The most distinctive residue of this site is a tyrosine near the target's C-terminus, on a strand beside a helix rich in charged side chains. The target is an archaeal DUF4258 domain-containing protein, and the binder was a 93-residue miniprotein that met it with two helices.

Target: MKIIFTEHAEKQIRERKIEKRLIEETIKYADKTRKAGKNKYYVCKKVNGFSIEVVYIRENYIKVITVYPV

Starting binder: HEEEEDEEDEYLLHIIETYEYYAGYTARQIKSNGSINKKELARRIRSYINDLEYLAKAIKKRPGKRSKEFRREIKEAIDEFKELLREVERLSQ

Computed backbone of the complex, before any changes:
């Protein structure tokens, strides 16, 4: 499955020094998932006492919209 | 006709909708009046505002078909987050 990032998400990743691998793991193995509309997902995962939330759109690929520590 | 430009507008709509969701969620967290870490919540709100201000400037530099509409929606979201931030800071004494 192909995962790509918006320019907005890339800026967030760079500024917050979040590894893209962690984002991919959060999408694949989310602890909590919330669906908004048809193909938009809010996912959260706790890793090593650290949590992130990823928001993405799923079509033929996944496009990451935002990434935030929570 | 202009598929590339319409695709960028589509993702801008998704970004704006995401921050509108964050505003609603944040308002609910404030109203819950539970054991929420208000310093952490304030920090998150400031981060949202900063990201939205940056996005509005980027749109202004490279305007598209709906740039005025998007900038107005972003400003409304920023104003809402500023109100939420004032509320959180008032509660954090």
């Amino acid at each position: 499955m192909k995962i790509i990032f918006t320019e907005h998400a890339e800026k967030q990743i760079r500024e917050r020094k979040i590894e893209k691998r962690l984002i991919e793991e959060t999408i694949k193995y989310a602890d909590k998932t919330r669906k908004a509309g048809k193909n938009k997902y809010y996912v959260c995962k706790k890793v090593n006492g650290f949590s992130i939330e990823v928001v993405y759109i799923r079509e033929n690929y996944i496009k990451v919209i935002t990434v935030y520590p929570v | 006709h202009e598929e590339e430009e319409d695709e960028e507008d589509e993702y801008l709509l998704h970004i704006i909708e995401t921050y509108e969701y964050y505003a609603g969620y944040t308002a609910r967290q404030i109203k819950s009046n539970g054991s929420i870490n208000k310093k952490e919540l304030a920090r998150r709100i400031r981060s949202y505002i900063n990201d939205l201000e940056y996005l509005a400037k980027a749109i202004k530099k490279r305007p598209g078909k709906r740039s005025k509409e998007f900038r107005r929606e972003i400003k409304e979201a920023i104003d809402e987050f500023k109100e939420l931030l004032r509320e959180v800071e008032r509660l954090s004494q």

All structures and binding effects here were computed, not measured, and may be mistaken. Each mutant was made from and compared with the parent, meaning the best design up to that point.

## Mutant 1: positions 11 and 55

With arginine in place of Tyr11 and valine in place of Leu55, the binder ended up with much worse predicted binding. Tyr11, on the binder's first helix, had hydrogen-bonded to target Tyr61 and rested against target Lys63, while Leu55, on the second, only grazed target His8. The mutant had no reliable pose. A positive charge beside that lysine may have been unwelcome, but the two replacements couldn't be separated.

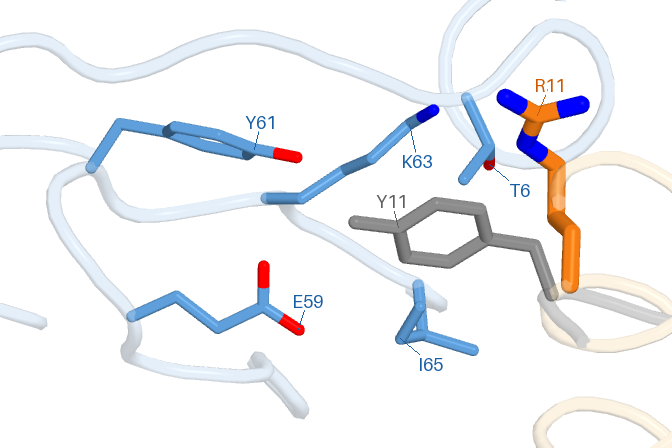
Arginine in place of Tyr11, overlaid on the parent's pose near target Tyr61 and Lys63, with the old side chain gray, the new one orange and target residues blue. Throughout, dashed lines are the polar contacts of just the one model drawn; the text goes by what most predictions agree on, which may be fewer bonds.

## Mutant 2: positions 15 and 19

For tyrosine in place of Ile15 plus phenylalanine in place of Tyr19, predicted affinity fell below the parent's. On the first helix, Ile15 had packed against target His8 and Ile65, and Tyr19 had hydrogen-bonded to target His8, Gln12 and Tyr68. No dependable complex emerged. Crowding at 15, the missing hydroxyl at 19, or both could have been responsible.

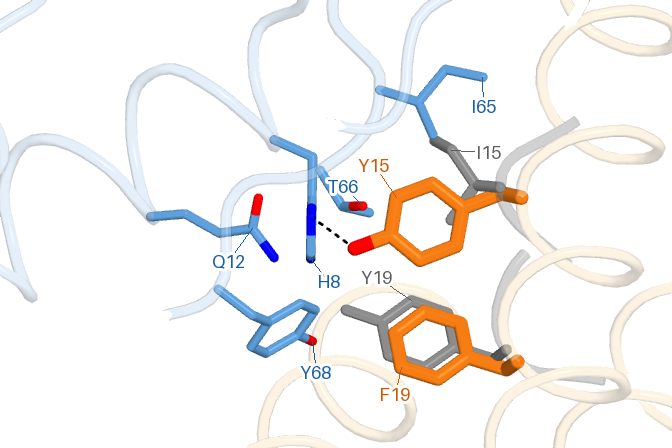
Tyrosine in place of Ile15 and phenylalanine in place of Tyr19, with target His8, Gln12, Ile65, Thr66 and Tyr68.

## Mutant 3: position 44

In this binder, leucine in place of Arg44 boosted predicted binding greatly. The arginine, on the second helix, had hardly reached target Val70, whereas leucine packed against both Val70 and Tyr68. A nonpolar side chain presumably suited that patch better than a charged one. Binder Arg43 also gained a hydrogen bond to the backbone of target Pro69, though binder Tyr22 lost one to target Glu53. This became the parent.

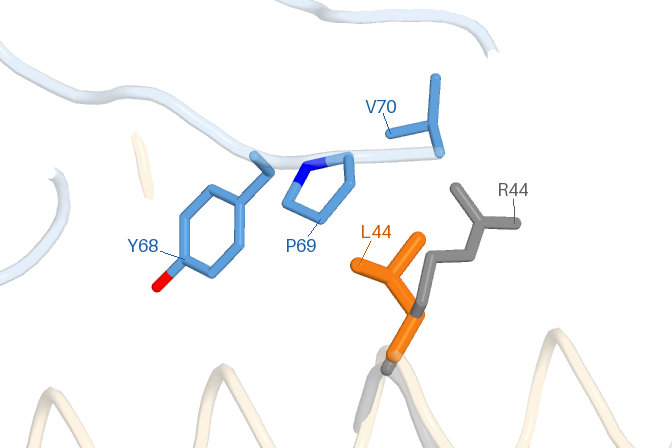
Leucine in place of Arg44, with target Tyr68, Pro69 and Val70.

## Mutant 4: positions 21 and 51

If I had to sum up the prediction for glutamate in place of Tyr21 with glutamine in place of Asp51, it'd be "much worse". Tyr21, on the first helix, had lain against target Arg34 and Tyr42. Asp51, on the second, had formed a salt bridge with target Arg16 and hydrogen bonds to target Gln12 and Tyr68, despite sitting near the like-charged Glu15. The mutant couldn't be placed with confidence, and losing either the ring or the charge might explain that.

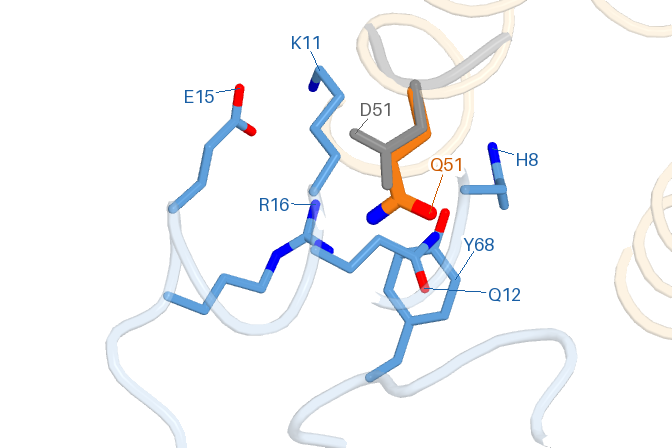
Glutamine in place of Asp51, overlaid on the parent's pose near target Lys11, Gln12, Glu15, Arg16 and Tyr68.

## Mutant 5: position 47

Once the binder acquired leucine in place of Ser47, the modelled complex was more stable. In the parent, this second-helix serine touched only target Tyr68. Leucine reached target Arg16 and Pro69 as well, probably burying surface that serine was too small to cover. Binder Tyr22 regained its hydrogen bond to target Glu53, while binder Leu44 gave up contact with Tyr68. The replacement was carried forward.

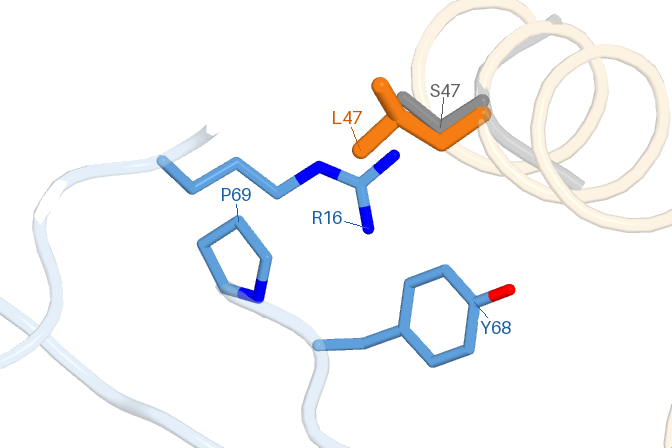
Leucine in place of Ser47, with target Arg16, Tyr68 and Pro69.

## Mutant 6: positions 17 and 18

Serine in place of Glu17 with methionine in place of Thr18 yielded a binder expected to grip the target far less firmly than the parent. On the first helix, Glu17 had only brushed target Lys40 and Tyr42, but Thr18 had hydrogen-bonded to Lys40 and packed against target Tyr42 and Val55. There was no trustworthy pose. Methionine may have been too long for that spot, although the serine could also have contributed.

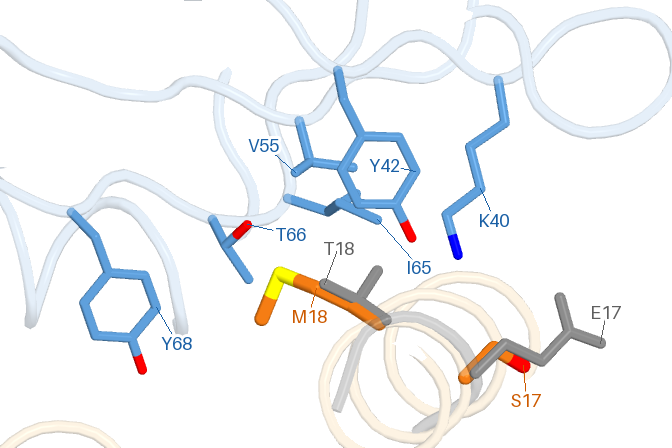
Methionine in place of Thr18 and serine in place of Glu17, overlaid on the parent's pose near target Lys40, Tyr42 and Val55.

## Mutant 7: position 22

As for tryptophan in place of Tyr22, the binder was predicted to bind much worse. This first-helix tyrosine had packed against target Tyr42, Glu53 and Tyr68 and hydrogen-bonded to Glu53. Tryptophan instead leaned on target Val55 and Tyr68, hydrogen-bonding to the latter. Binder Tyr19 also lost its packing with Tyr68, and binder Leu47 with target Arg16, so the larger ring seems to have unsettled the surrounding fit.

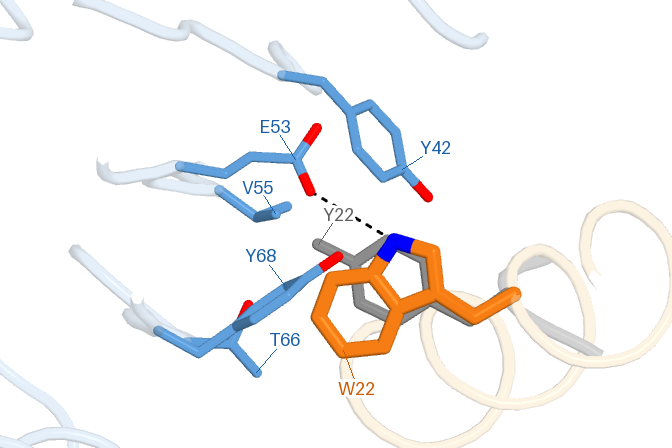
Tryptophan in place of Tyr22, with target Tyr42, Glu53, Val55, Thr66 and Tyr68.

## Mutant 8: positions 11 and 18

With leucine in place of Tyr11 and tryptophan in place of Thr18, computed affinity dropped sharply. In this parent, Tyr11 hydrogen-bonded to target Glu59 and Tyr61 and packed against target Ile57 and Lys63, while Thr18 sat against the target's strands. No convincing pose was found. I suspect tryptophan was too bulky there, but leucine also lacked a polar group, and neither was tested alone.

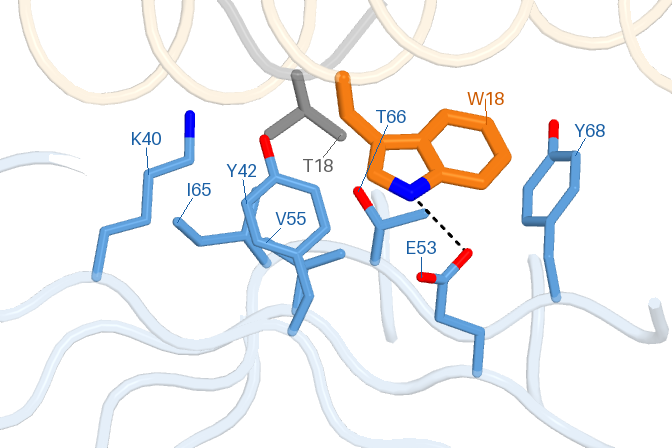
Tryptophan in place of Thr18, with target Lys40, Tyr42, Val55, Ile65 and Thr66.

## Mutant 9: position 19

On its own, phenylalanine in place of Tyr19 greatly reduced predicted binding. The ring still packed against target His8 and Tyr68, but the hydrogen bonds to target His8, Gln12 and Tyr68 vanished, as did contact with target Thr66. Since the two side chains differ only by a hydroxyl, that group very likely helped tie the target's helix and strand to the binder.

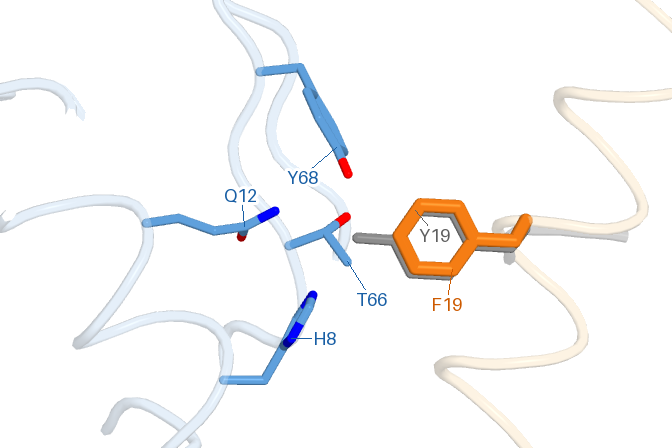
Phenylalanine in place of Tyr19, with target His8, Gln12, Thr66 and Tyr68.

## Mutant 10: position 15

My short verdict on the prediction for serine in place of Ile15 would be "far worse". Isoleucine had packed against target His8, and with serine the binder had no well-defined position on the target. A small polar residue probably left a gap. Together with the earlier tyrosine double mutant, this suggested a need for a medium-sized nonpolar side chain.

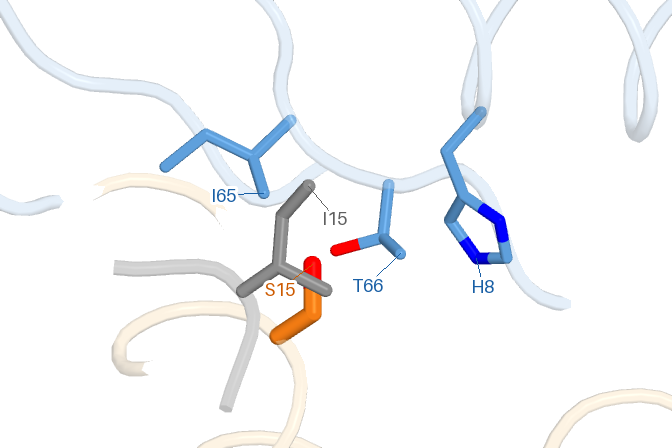
Serine in place of Ile15, with target His8, Ile65 and Thr66.

## Mutant 11: position 19

Given tryptophan in place of Tyr19, the complex was expected to be much less stable. Tyrosine's bonds to target His8, Gln12 and Tyr68 gave way to an uncertain pose. Tryptophan can donate a hydrogen bond, but from a different place on a wider ring. Like phenylalanine, it presumably couldn't stand in for the hydroxyl.

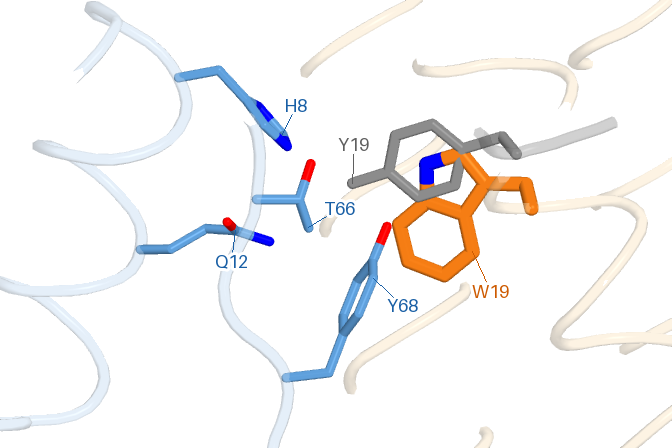
Tryptophan in place of Tyr19, with target His8, Gln12, Thr66 and Tyr68.

## Mutant 12: positions 11 and 18

Aspartate in place of Tyr11 with isoleucine in place of Thr18 gave a binder predicted to hold the target more firmly than the parent. Aspartate traded the hydrogen bonds to target Glu59 and Tyr61 for a salt bridge with target Lys63. Isoleucine, branched like threonine but nonpolar, lost the bond to target Lys40, kept target Tyr42 and Val55, and added target Ile65 and Thr66. Charge pairing and fuller packing were both plausible causes, so neither gets sole credit. Both replacements entered the parent.

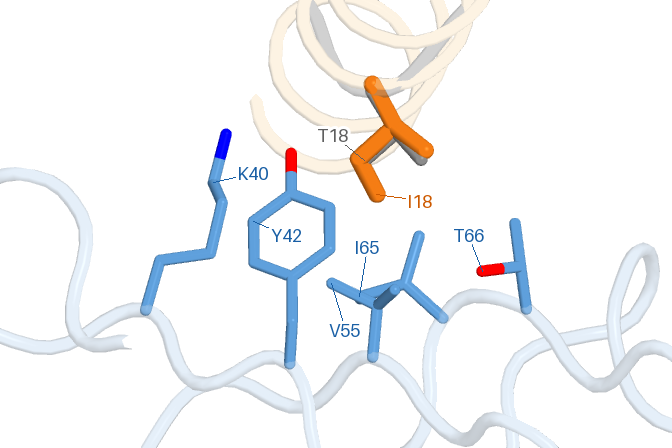
Isoleucine in place of Thr18, with target Lys40, Tyr42, Val55, Ile65 and Thr66.

## Mutant 13: position 36

With valine in place of Ile36, the binder was modelled as binding about as well as before. Neither residue made lasting contact with the target from this loop, so trimming one carbon had little to disturb. The parent stayed as it was.

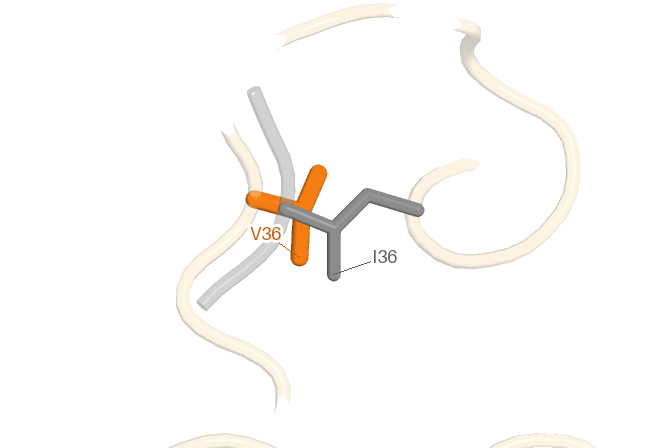
Valine in place of Ile36, with no target residue near enough to draw.

## Mutant 14: position 48

For tryptophan in place of Tyr48, predicted affinity was greatly diminished. Both rings packed against target Tyr68 from the second helix, so that contact didn't explain the drop. However, binder Leu47 lost its packing with Tyr68 and binder Tyr22 with target Glu53, hinting that the extra bulk displaced its neighbors.

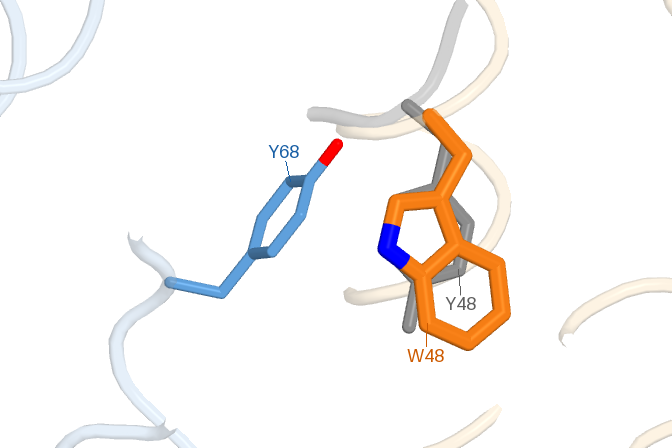
Tryptophan in place of Tyr48, with target Tyr68.

## Mutant 15: positions 43 and 54

In this binder, alanine in place of Arg43 with serine in place of Tyr54 barely altered predicted binding. On the second helix, alanine lost arginine's hydrogen bond to the backbone of target Pro69. Serine kept tyrosine's contact with target Lys11 and added a hydrogen bond, while binder Asp51 lost its salt bridge to that lysine. These contacts were either minor or offset one another. The pair wasn't kept.

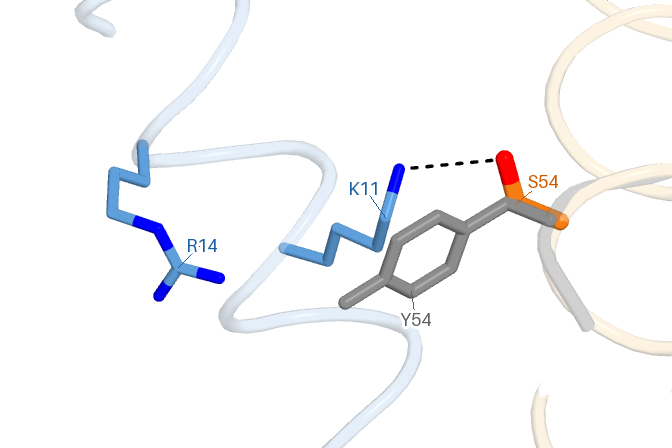
Serine in place of Tyr54, with target Lys11 and Arg14.

## Mutant 16: position 40

In a word, the prediction for lysine in place of Glu40 was "neutral". The glutamate, on the second helix, had no persistent target contact. Lysine hydrogen-bonded to the backbone of target Val70, but binder Tyr22 exchanged its bond to target Glu53 for one to target Thr66. The new bond apparently brought no net benefit, and the parent was retained.

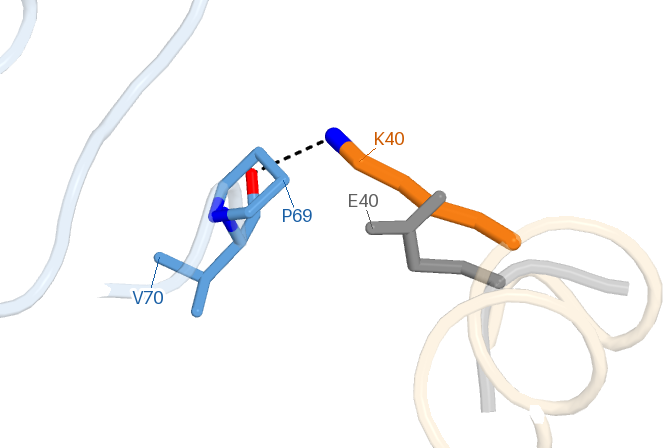
Lysine in place of Glu40, with target Pro69 and Val70.

## Mutant 17: position 21

When the binder took on methionine in place of Tyr21, the computed complex was less stable. Tyrosine had covered target Arg34 and Tyr42, whereas methionine touched only target Ala36. Binder Ile18 and Tyr22 also lost contact with target Tyr42. A flat ring probably suited this surface better than a flexible chain, which would fit the earlier glutamate double mutant too.

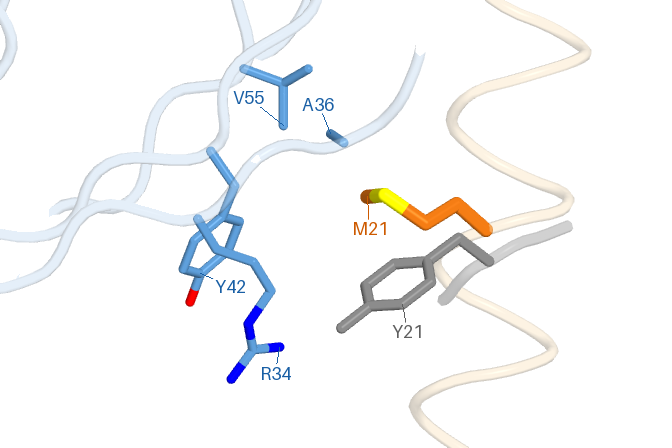
Methionine in place of Tyr21, with target Arg34, Ala36, Tyr42 and Val55.

## The resulting design

The best design was mutant 12, which carried aspartate in place of Tyr11, isoleucine in place of Thr18, leucine in place of Arg44 and leucine in place of Ser47. It was predicted to bind far better than the starting binder, with a confidently modelled interface.

Final binder: HEEEEDEEDEDLLHIIEIYEYYAGYTARQIKSNGSINKKELARLIRLYINDLEYLAKAIKKRPGKRSKEFRREIKEAIDEFKELLREVERLSQ

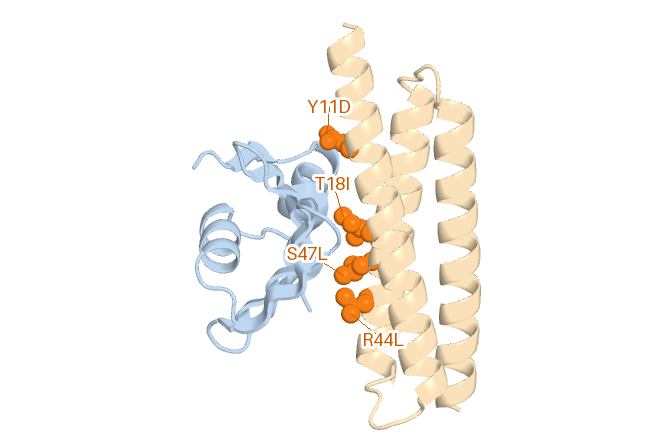
The whole final complex, with the target pale blue, the binder pale orange and side chains that differ from the start as orange spheres.

## What this target wants

The predictions favored a binder built around target Tyr68, which was contacted by binder Tyr19, Tyr22, Leu47, Tyr48 and Asp51. The clearest gains came from leucines at binder positions 44 and 47, covering the target's Tyr68 to Val70 stretch. Position 19 needed tyrosine with its hydroxyl, and tyrosine was also preferred at 21, 22 and 48. Isoleucine suited position 15, against target His8.

Isoleucine at binder position 18, on the target's strands, and aspartate at 11, facing target Lys63, were favored as a pair. Binder Asp51 looked worth keeping beside target Gln12 and Arg16, though it was never changed alone. Binder positions 36 and 40, and 43 and 54 together, tolerated the replacements tried.

The predictions argued against tryptophan at 19, 22 or 48, serine at 15, and giving up the ring at 21. More tentatively, since the evidence came from double mutants, they disfavored arginine at 11 and long or bulky side chains at 18.